Scientist: The target is a DinB-like domain-containing protein from Deinococcus.

Target sequence: MSDLLRGATPQLLADYFFGGESFVNPEKILDNLTAEVACQRPLGAPYSAAEVVAHIDFWQNHILDALSGVGARPVEHAIESWPSVEKDQWELLKTSTLSNLEQLKRYALEESDRVLKSNETVGARLESFMVHNAYHWGQVVLLRRMMEPEWPRPGEGLTW

Starting minibinder: GLTEKQLRLIQELLHQMARNLQRAAFRKAGDDPEARERARRVYEQRVEEADREVEEQIRKVRAS

Computed backbone of the complex, before any changes:
């Protein structure tokens, strides 16, 4: 019997972690984003771009621990998922975030049909998580534009 | 030379690398509980070795 319910295909899900046709590729969002720009909160904003990226990567590490079987630590309070980011941590955070995105893409492509102990498939879990990521990447784009008004420059291939 | 703050950032990187290797090992181990336990022990050893090396370097920095 074929599946009665289907979410995104593995390839579509993998594409959407990197923006697909729906939002700016995180690699482009982070390209040439300096610590000076990323770590400052625009006037009146509750977060800097770096803090939103740290929030994305907090949950990327959490879901990767769950998907691998290592086991995700419980999160008791939402504030735990909003770590501070110092300027000298920014490049490490960028690297971690992009590396974790590649790992999530690999899970989408290779393991989407695997059933987790929760009885949810990996693909279903990743669909929900991709939406969470997309929401926050939109925040990062806006925060970067506020701090760096000339970004993106004409001809950089960003249609958003 | 490296500052204590830079050494703590290196420690964070080493912990991230150890965790990534643990995830890969768990993925390879699948449902095999003995293989998972071996992978956990290797992870713990990597973290302990990283901590030992970084603490040794921090002691040298503080003594200078």
């Amino acid at each position: 019997m074929s599946d009665l319910l289907r979410g995104a295909t593995p390839q579509l899900l993998a594409d959407y972690f990197f923006g697909g046709e729906s939002f700016v590729n995180p690699e482009k969002i982070l390209d040439n984003l300096t610590a000076e720009v990323a770590c400052q909160r625009p006037l009146g904003a509750p977060y800097s771009a770096a803090e939103v990226v740290a929030h994305i990567d907090f949950w990327q590490n959490h879901i990767l621990d769950a998907l691998s079987g290592v086991g995700a630590r419980p999160v008791e309070h939402a504030i735990e998922s909003w770590p501070s980011v110092e300027k000298d941590q920014w490049e490490l955070l960028k690297t971690s975030t992009l590396s974790n995105l590649e790992q999530l893409k690999r899970y989408a492509l290779e393991e989407s049909d695997r059933v987790l102990k929760s009885n949810e498939t990996v693909g279903a879990r990743l669909e929900s998580f991709m939406v969470h990521n997309a929401y926050h990447w939109g925040q990062v784009v806006l925060l970067r534009r506020m701090m760096e008004p000339e970004w993106p420059r004409p001809g950089e291939g960003l249609t958003w | 030379g490296l500052t204590e703050k830079q050494l703590r950032l290196i420690q964070e990187l080493l912990h991230q690398m150890a965790r990534n290797l643990q995830r890969a090992a768990f993925r390879k181990a699948g449902d095999d509980p003995e293989a998972r336990e071996r992978a956990r022990r290797v992870y713990e050893q990597r973290v302990e070795e990283a901590d030992r090396e970084v603490e040794e370097q921090i002691r040298k920095v503080r003594a200078s």

Colleague: Every structure and outcome here is computed, with nothing measured in a lab.

Scientist: The first trial is F26M, where the binder's phenylalanine rests against the target's G69 and V70. Should I expect it to leave binding intact, or change it?

Colleague: Change it for the better, by prediction, so it becomes the baseline. Methionine keeps those contacts, and the binder's R27 gains a backbone hydrogen bond to the target's S68. A flexible chain may fit this loop better than a ring.

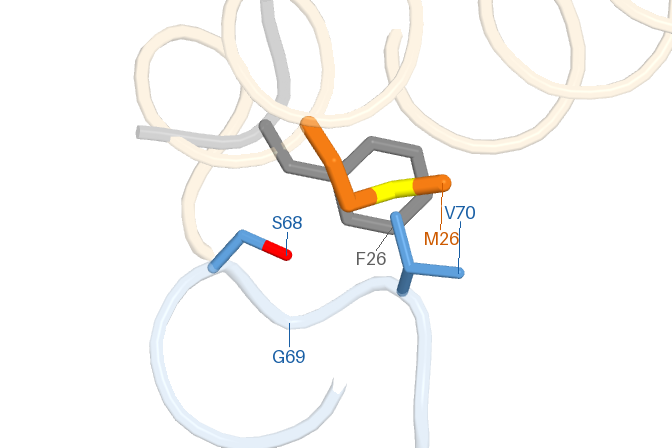
F26M beside S68, G69 and V70, with the old side chain gray, the new one orange and target residues blue. Each close-up shows one of several predicted models, with close polar atoms joined by dashes; the description keeps to bonds found in a majority of the models.

Scientist: Could E12L, L13K and M17E weaken the interaction? The binder's E12 and L13 touch the target's L92, while M17 has no steady partner.

Colleague: Unlikely; they should strengthen it, and all three carry forward. L12 and K13 still touch L92, and E17 stays free. Leucine may suit that hydrophobic neighbour better than glutamate, but no mutation is tested alone.

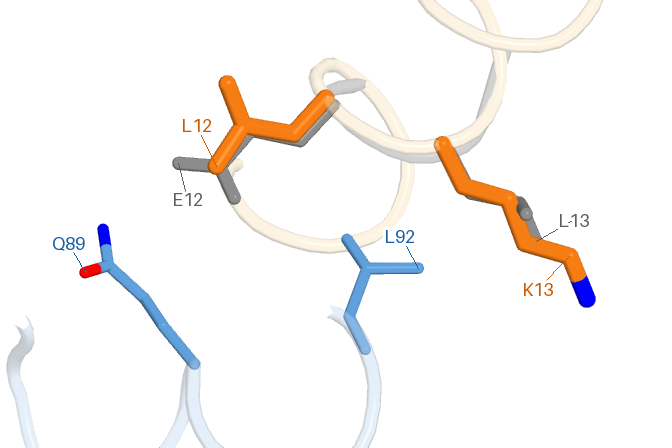
E12L and L13K near the target's Q89 and L92.

Scientist: Does a variant with L9F, Q22E and R36E bind more tightly? L9 touches the target's Q89 and L92, Q22 touches V70, and R36, on the binder's second helix, hydrogen-bonds to G69's backbone.

Colleague: No, predicted binding is far weaker. The binder shifts, F9 loses L92, and its R23 loses hydrogen bonds to the target's N61. E22 keeps V70, but glutamate at 36 cannot donate arginine's hydrogen bond. Added bulk and negative charge could both contribute.

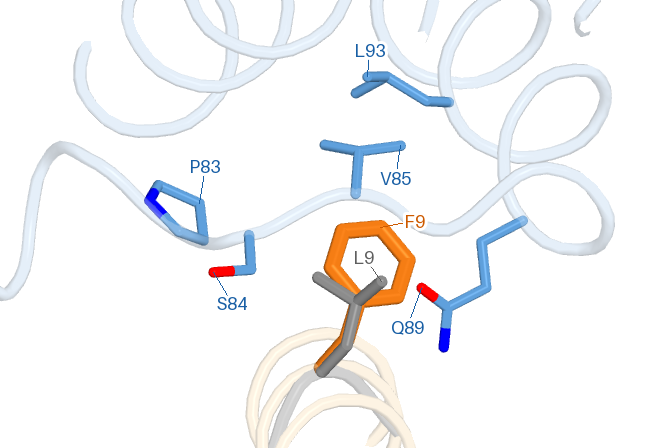
L9F near the target's V85, Q89 and L93, with the old binder laid onto the new pose.

Scientist: R19 only grazes the target's D65 and V70. Is R19K predicted to be the better binder?

Colleague: No, it is predicted comparable, so the baseline stays. Lysine forms a salt bridge with D65, suggesting that either long, positive side chain serves here.

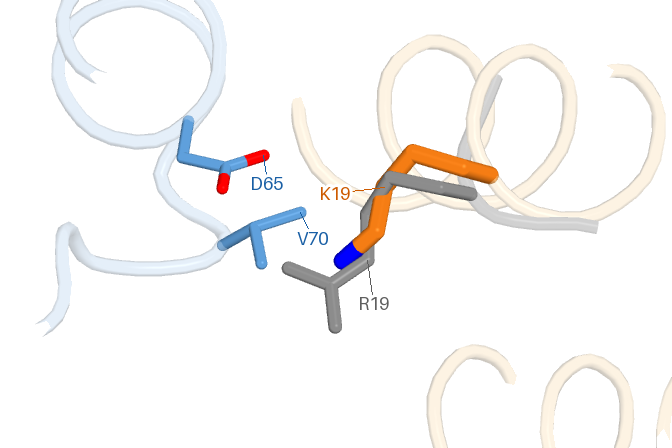
R19K beside the target's D65 and V70.

Scientist: Do K5W, R27Q and R36F favour binding or disfavour it? K5 brushes the target's E86 and D88, and R36 bonds to G69. R27 meets S68, Y107 and R114 and forms a salt bridge with E111.

Colleague: They strongly disfavour it in the prediction, which finds no reliable placement for the binder. Each removes a positive charge, and glutamine cannot make the salt bridge, but their effects can't be separated.

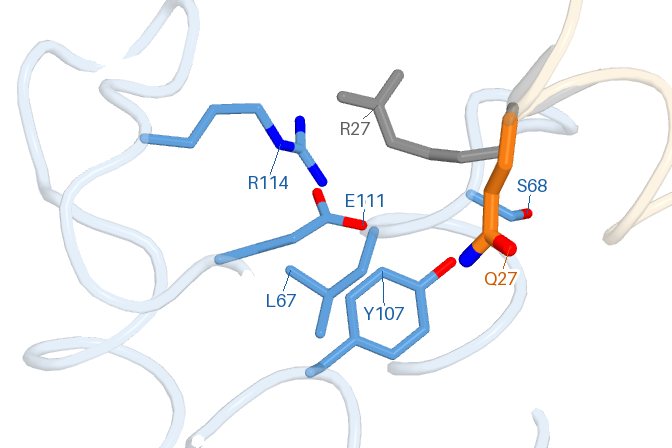
R27Q laid onto the earlier pose, near the target's S68, Y107, E111 and R114.

Scientist: Should I expect R23F with R36H to change binding? R23 hydrogen-bonds to the target's N61, both side chain and backbone, pairs with D65, and lies against L64, S68 and V70. R36 holds G69.

Colleague: Yes, it is predicted to be much worse, with no dependable pose. Phenylalanine offers neither charge nor hydrogen bonds, and histidine may be too short to reach G69.

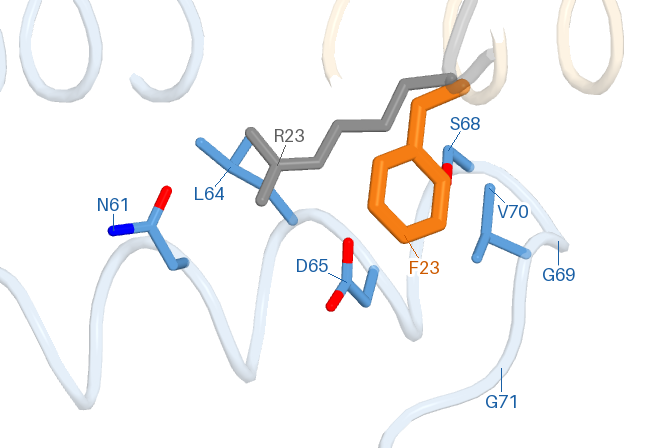
R23F laid onto the earlier pose, near the target's N61, L64, D65 and S68.

Scientist: Could R23N with R27D weaken the interaction? These arginines pair with the target's D65 and E111, respectively.

Colleague: Yes, it likely weakens it greatly, and the binder's position becomes uncertain. Both replacements are polar but short, and neither is positive. Aspartate might also repel E111.

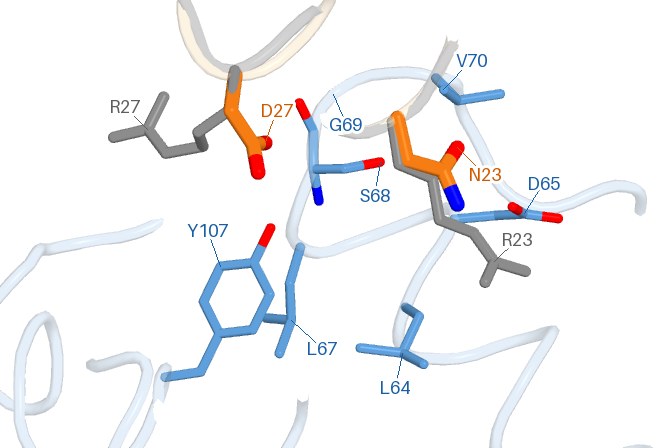
R23N and R27D laid onto the earlier pose, near the target's D65, S68 and Y107.

Scientist: Does the R19Y and M26I variant bind more tightly? R19 lightly touches the target's D65 and V70, while M26 lies along S68, G69 and V70.

Colleague: No, computed binding is much weaker, without a trustworthy pose. Tyrosine removes a positive charge near D65, and branched isoleucine may fit the loop poorly. Either could be responsible.

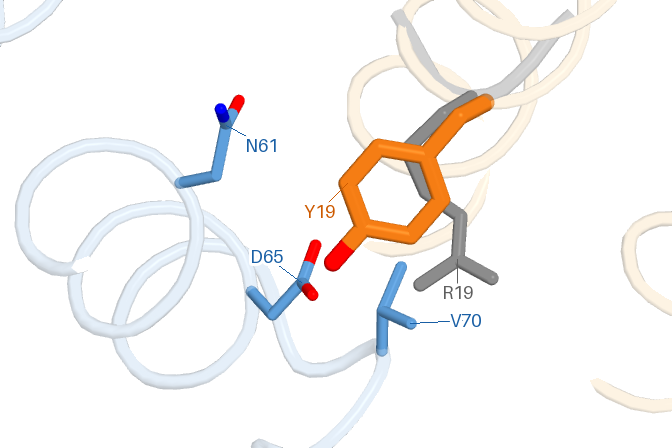
R19Y laid onto the earlier pose, near the target's N61, D65 and V70.

Scientist: Is R23L alone predicted to be the better binder? It replaces the arginine engaging the target's N61 and D65.

Colleague: No, it is predicted far worse, and no convincing complex forms. This isolates position 23. Leucine could supply hydrophobic packing, so the likely missing ingredients are arginine's reach, charge and hydrogen bonds.

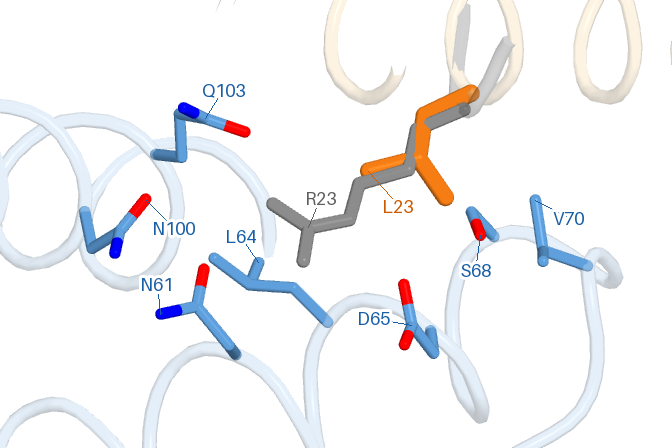
R23L laid onto the earlier pose, near the target's N61, L64 and D65.

Scientist: Does M26L favour binding or disfavour it? The methionine covers the target's S68, G69 and V70.

Colleague: It heavily disfavours predicted binding. Leucine keeps G69 and V70 but loses S68, and the binder's R27 loses its backbone bond to S68. That bond is also absent with phenylalanine at 26, so an unbranched chain may let the helix settle closer.

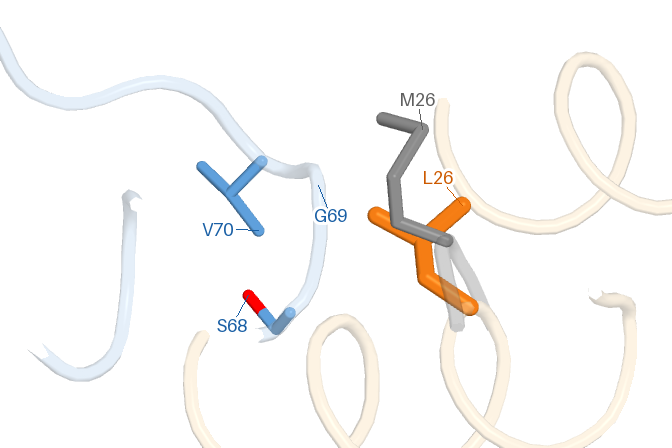
M26L against the target's S68, G69 and V70.

Scientist: Should I expect R27F to leave binding intact? The arginine bonds to the target's S68 and E111 and touches Y107, but sits near the like-charged R114.

Colleague: Expect a change for the worse. The ring lies against Y107, E110 and E111, and the binder's R23 gains a hydrogen bond to the target's N100. Those contacts apparently don't repay the lost salt bridge and backbone bond.

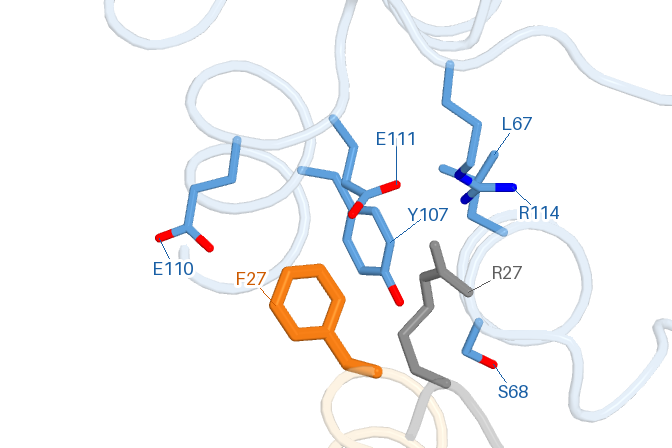
R27F near the target's Y107, E110 and E111.

Scientist: Could Q16N with R19V weaken the interaction? Q16 rests on the target's L92, and R19 skims D65 and V70.

Colleague: Yes, it likely weakens it substantially. N16 hardly reaches L92, V19 just brushes D65, and the binder's M26 loses the target's S68. Both replacements may be too short, and valine also lacks the charge.

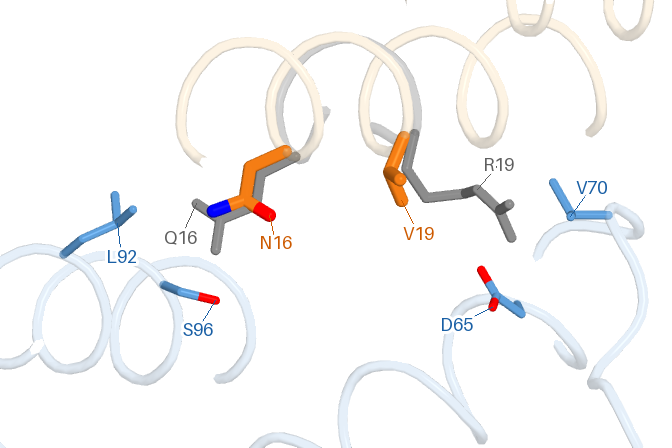
R19V and Q16N near the target's D65, V70, L92 and S96.

Scientist: Does the L9V and Q22L variant bind more tightly? L9 contacts the target's Q89 and L92, and Q22 contacts V70.

Colleague: Yes, it is predicted to, and it becomes the baseline. V9 keeps both partners and adds D88, while L22 stays on V70. The binder's L12 picks up Q89, though M26 loses S68. Compact valine may seat better, and leucine suits hydrophobic V70, but they share the credit.

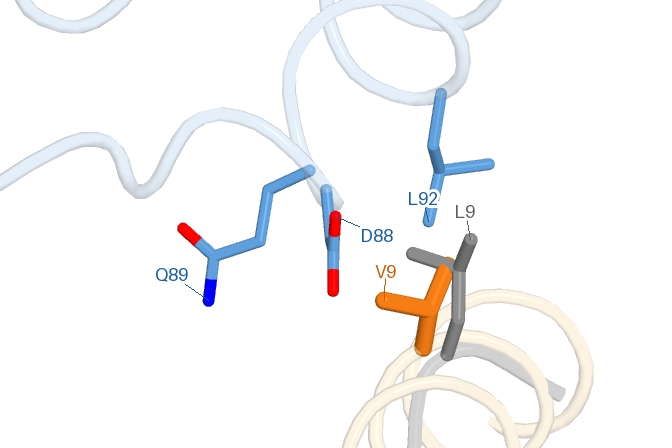
L9V against the target's D88, Q89 and L92.

Scientist: Is a variant with V9I, R23I and R40K predicted to be better? V9 touches the target's D88, Q89 and L92, R23 holds N61 and D65, and R40, on the second helix, hydrogen-bonds to V70's backbone.

Colleague: No, it is predicted far worse, with the docking unresolved. Losing R23 could suffice, given R23L, so this says little about the other two mutations.

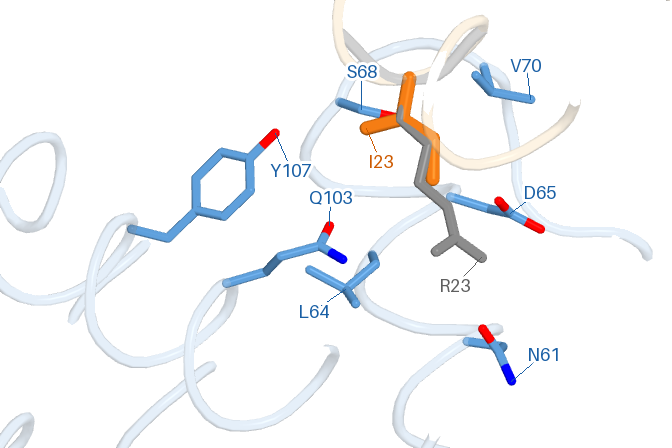
R23I laid onto the earlier pose, near the target's N61, L64 and D65.

Scientist: Do K5N, L12A and L22M favour binding or disfavour it? K5 grazes the target's E86 and D88, L12 touches Q89, and L22 touches V70.

Colleague: They disfavour predicted binding by a wide margin. N5 has no steady partner, A12 meets L92 and T95, and M22 keeps V70. The binder's V9 and K13 both lose L92. Shrinking residue 12 may let this end of the helix slip, though it isn't tested alone.

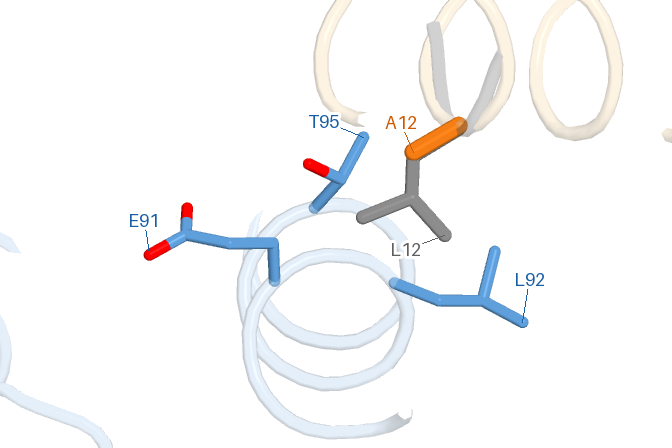
L12A near the target's E91, L92 and T95, with the old binder laid onto the new pose.

Scientist: Should I expect V9I with L22Y to change binding? V9 sits against the target's D88, Q89 and L92, and L22 against V70.

Colleague: Yes, for the worse, as modelled. I9 loses L92, while Y22 keeps V70. Even a new salt bridge from the binder's R27 to the target's E110 doesn't compensate. Either larger side chain may disturb the fit.

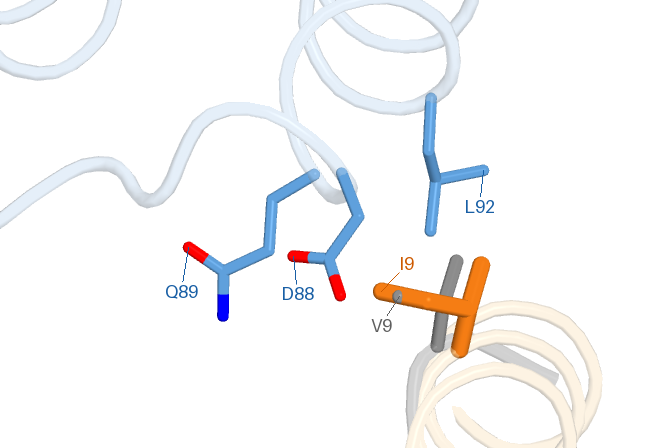
V9I beside the target's D88, Q89 and L92.

Scientist: Could V9W with R27N weaken the interaction? V9 occupies the target's D88, Q89 and L92 patch, and R27 bonds to S68 and E111.

Colleague: Yes, it likely weakens it severely, leaving no credible pose. Tryptophan may crowd the patch, and asparagine cannot form the salt bridge.

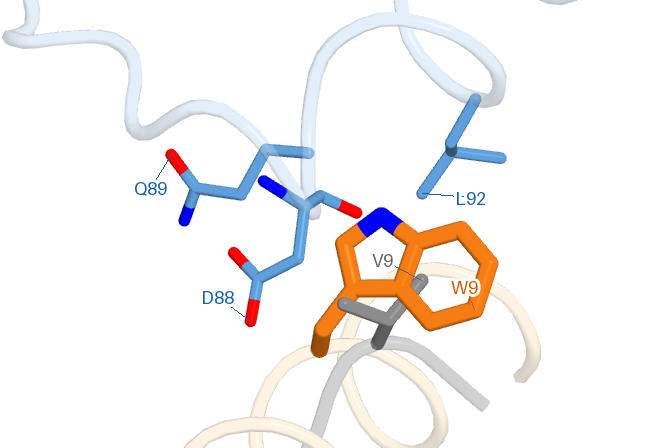
V9W beside the target's D88, Q89 and L92.

Scientist: Does a variant with V9I, N20Q and R40V bind more tightly? V9 touches that same patch, N20 hydrogen-bonds to the target's Q103, and R40 to V70's backbone.

Colleague: No, predicted binding is weaker. I9 again misses L92, and the binder's L12 loses Q89. Q20 only brushes S99 and N100, and V40 has no lasting contact. The lost hydrogen bonds and packing could all contribute.

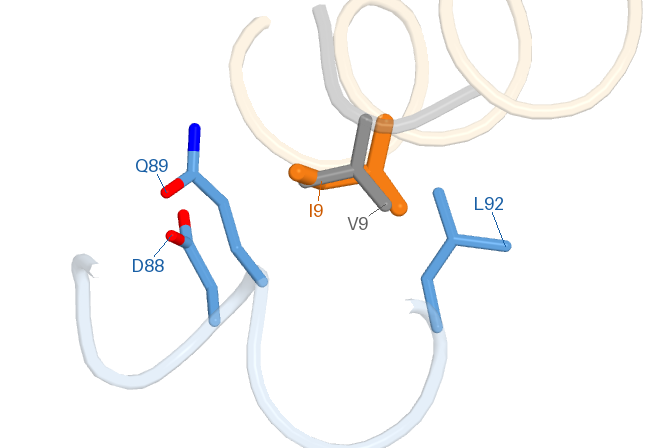
V9I near the target's D88, Q89 and L92.

Scientist: Which design is best overall?

Colleague: The one carrying L9V, E12L, L13K, M17E, Q22L and F26M. It is predicted to bind far better than the start, with a confidently modelled interface.

Final sequence: GLTEKQLRVIQLKLHQEARNLLRAAMRKAGDDPEARERARRVYEQRVEEADREVEEQIRKVRAS

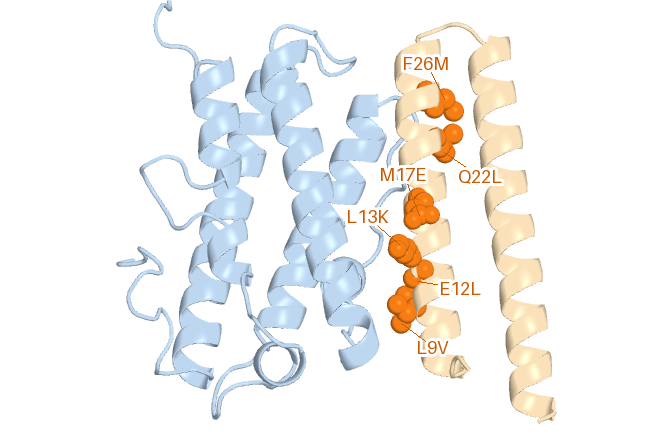
The final complex, with the target pale blue, the binder pale orange and side chains that differ from the start as orange spheres.

Scientist: What does this target want from a binder?

Colleague: The predictions favor arginine at binder position 23, reaching the target's N61 and D65, and at 27, pairing with E111. They favor flexible methionine at 26 against the G69 and V70 loop, and accept arginine or lysine at 19 near D65.

From combined mutations, and so less certainly, they favor compact V9 with L12, K13 and Q16 around the target's Q89 and L92, and hydrophobic L22 on V70. The binder's N20, R36 and R40 supply hydrogen bonds to Q103 and the loop backbone that seem worth keeping. The predictions argue against losing the positive charge at 23 or 27, branching at 26 and, more tentatively, bulk at 9 or shorter side chains at 12, 16 and 19.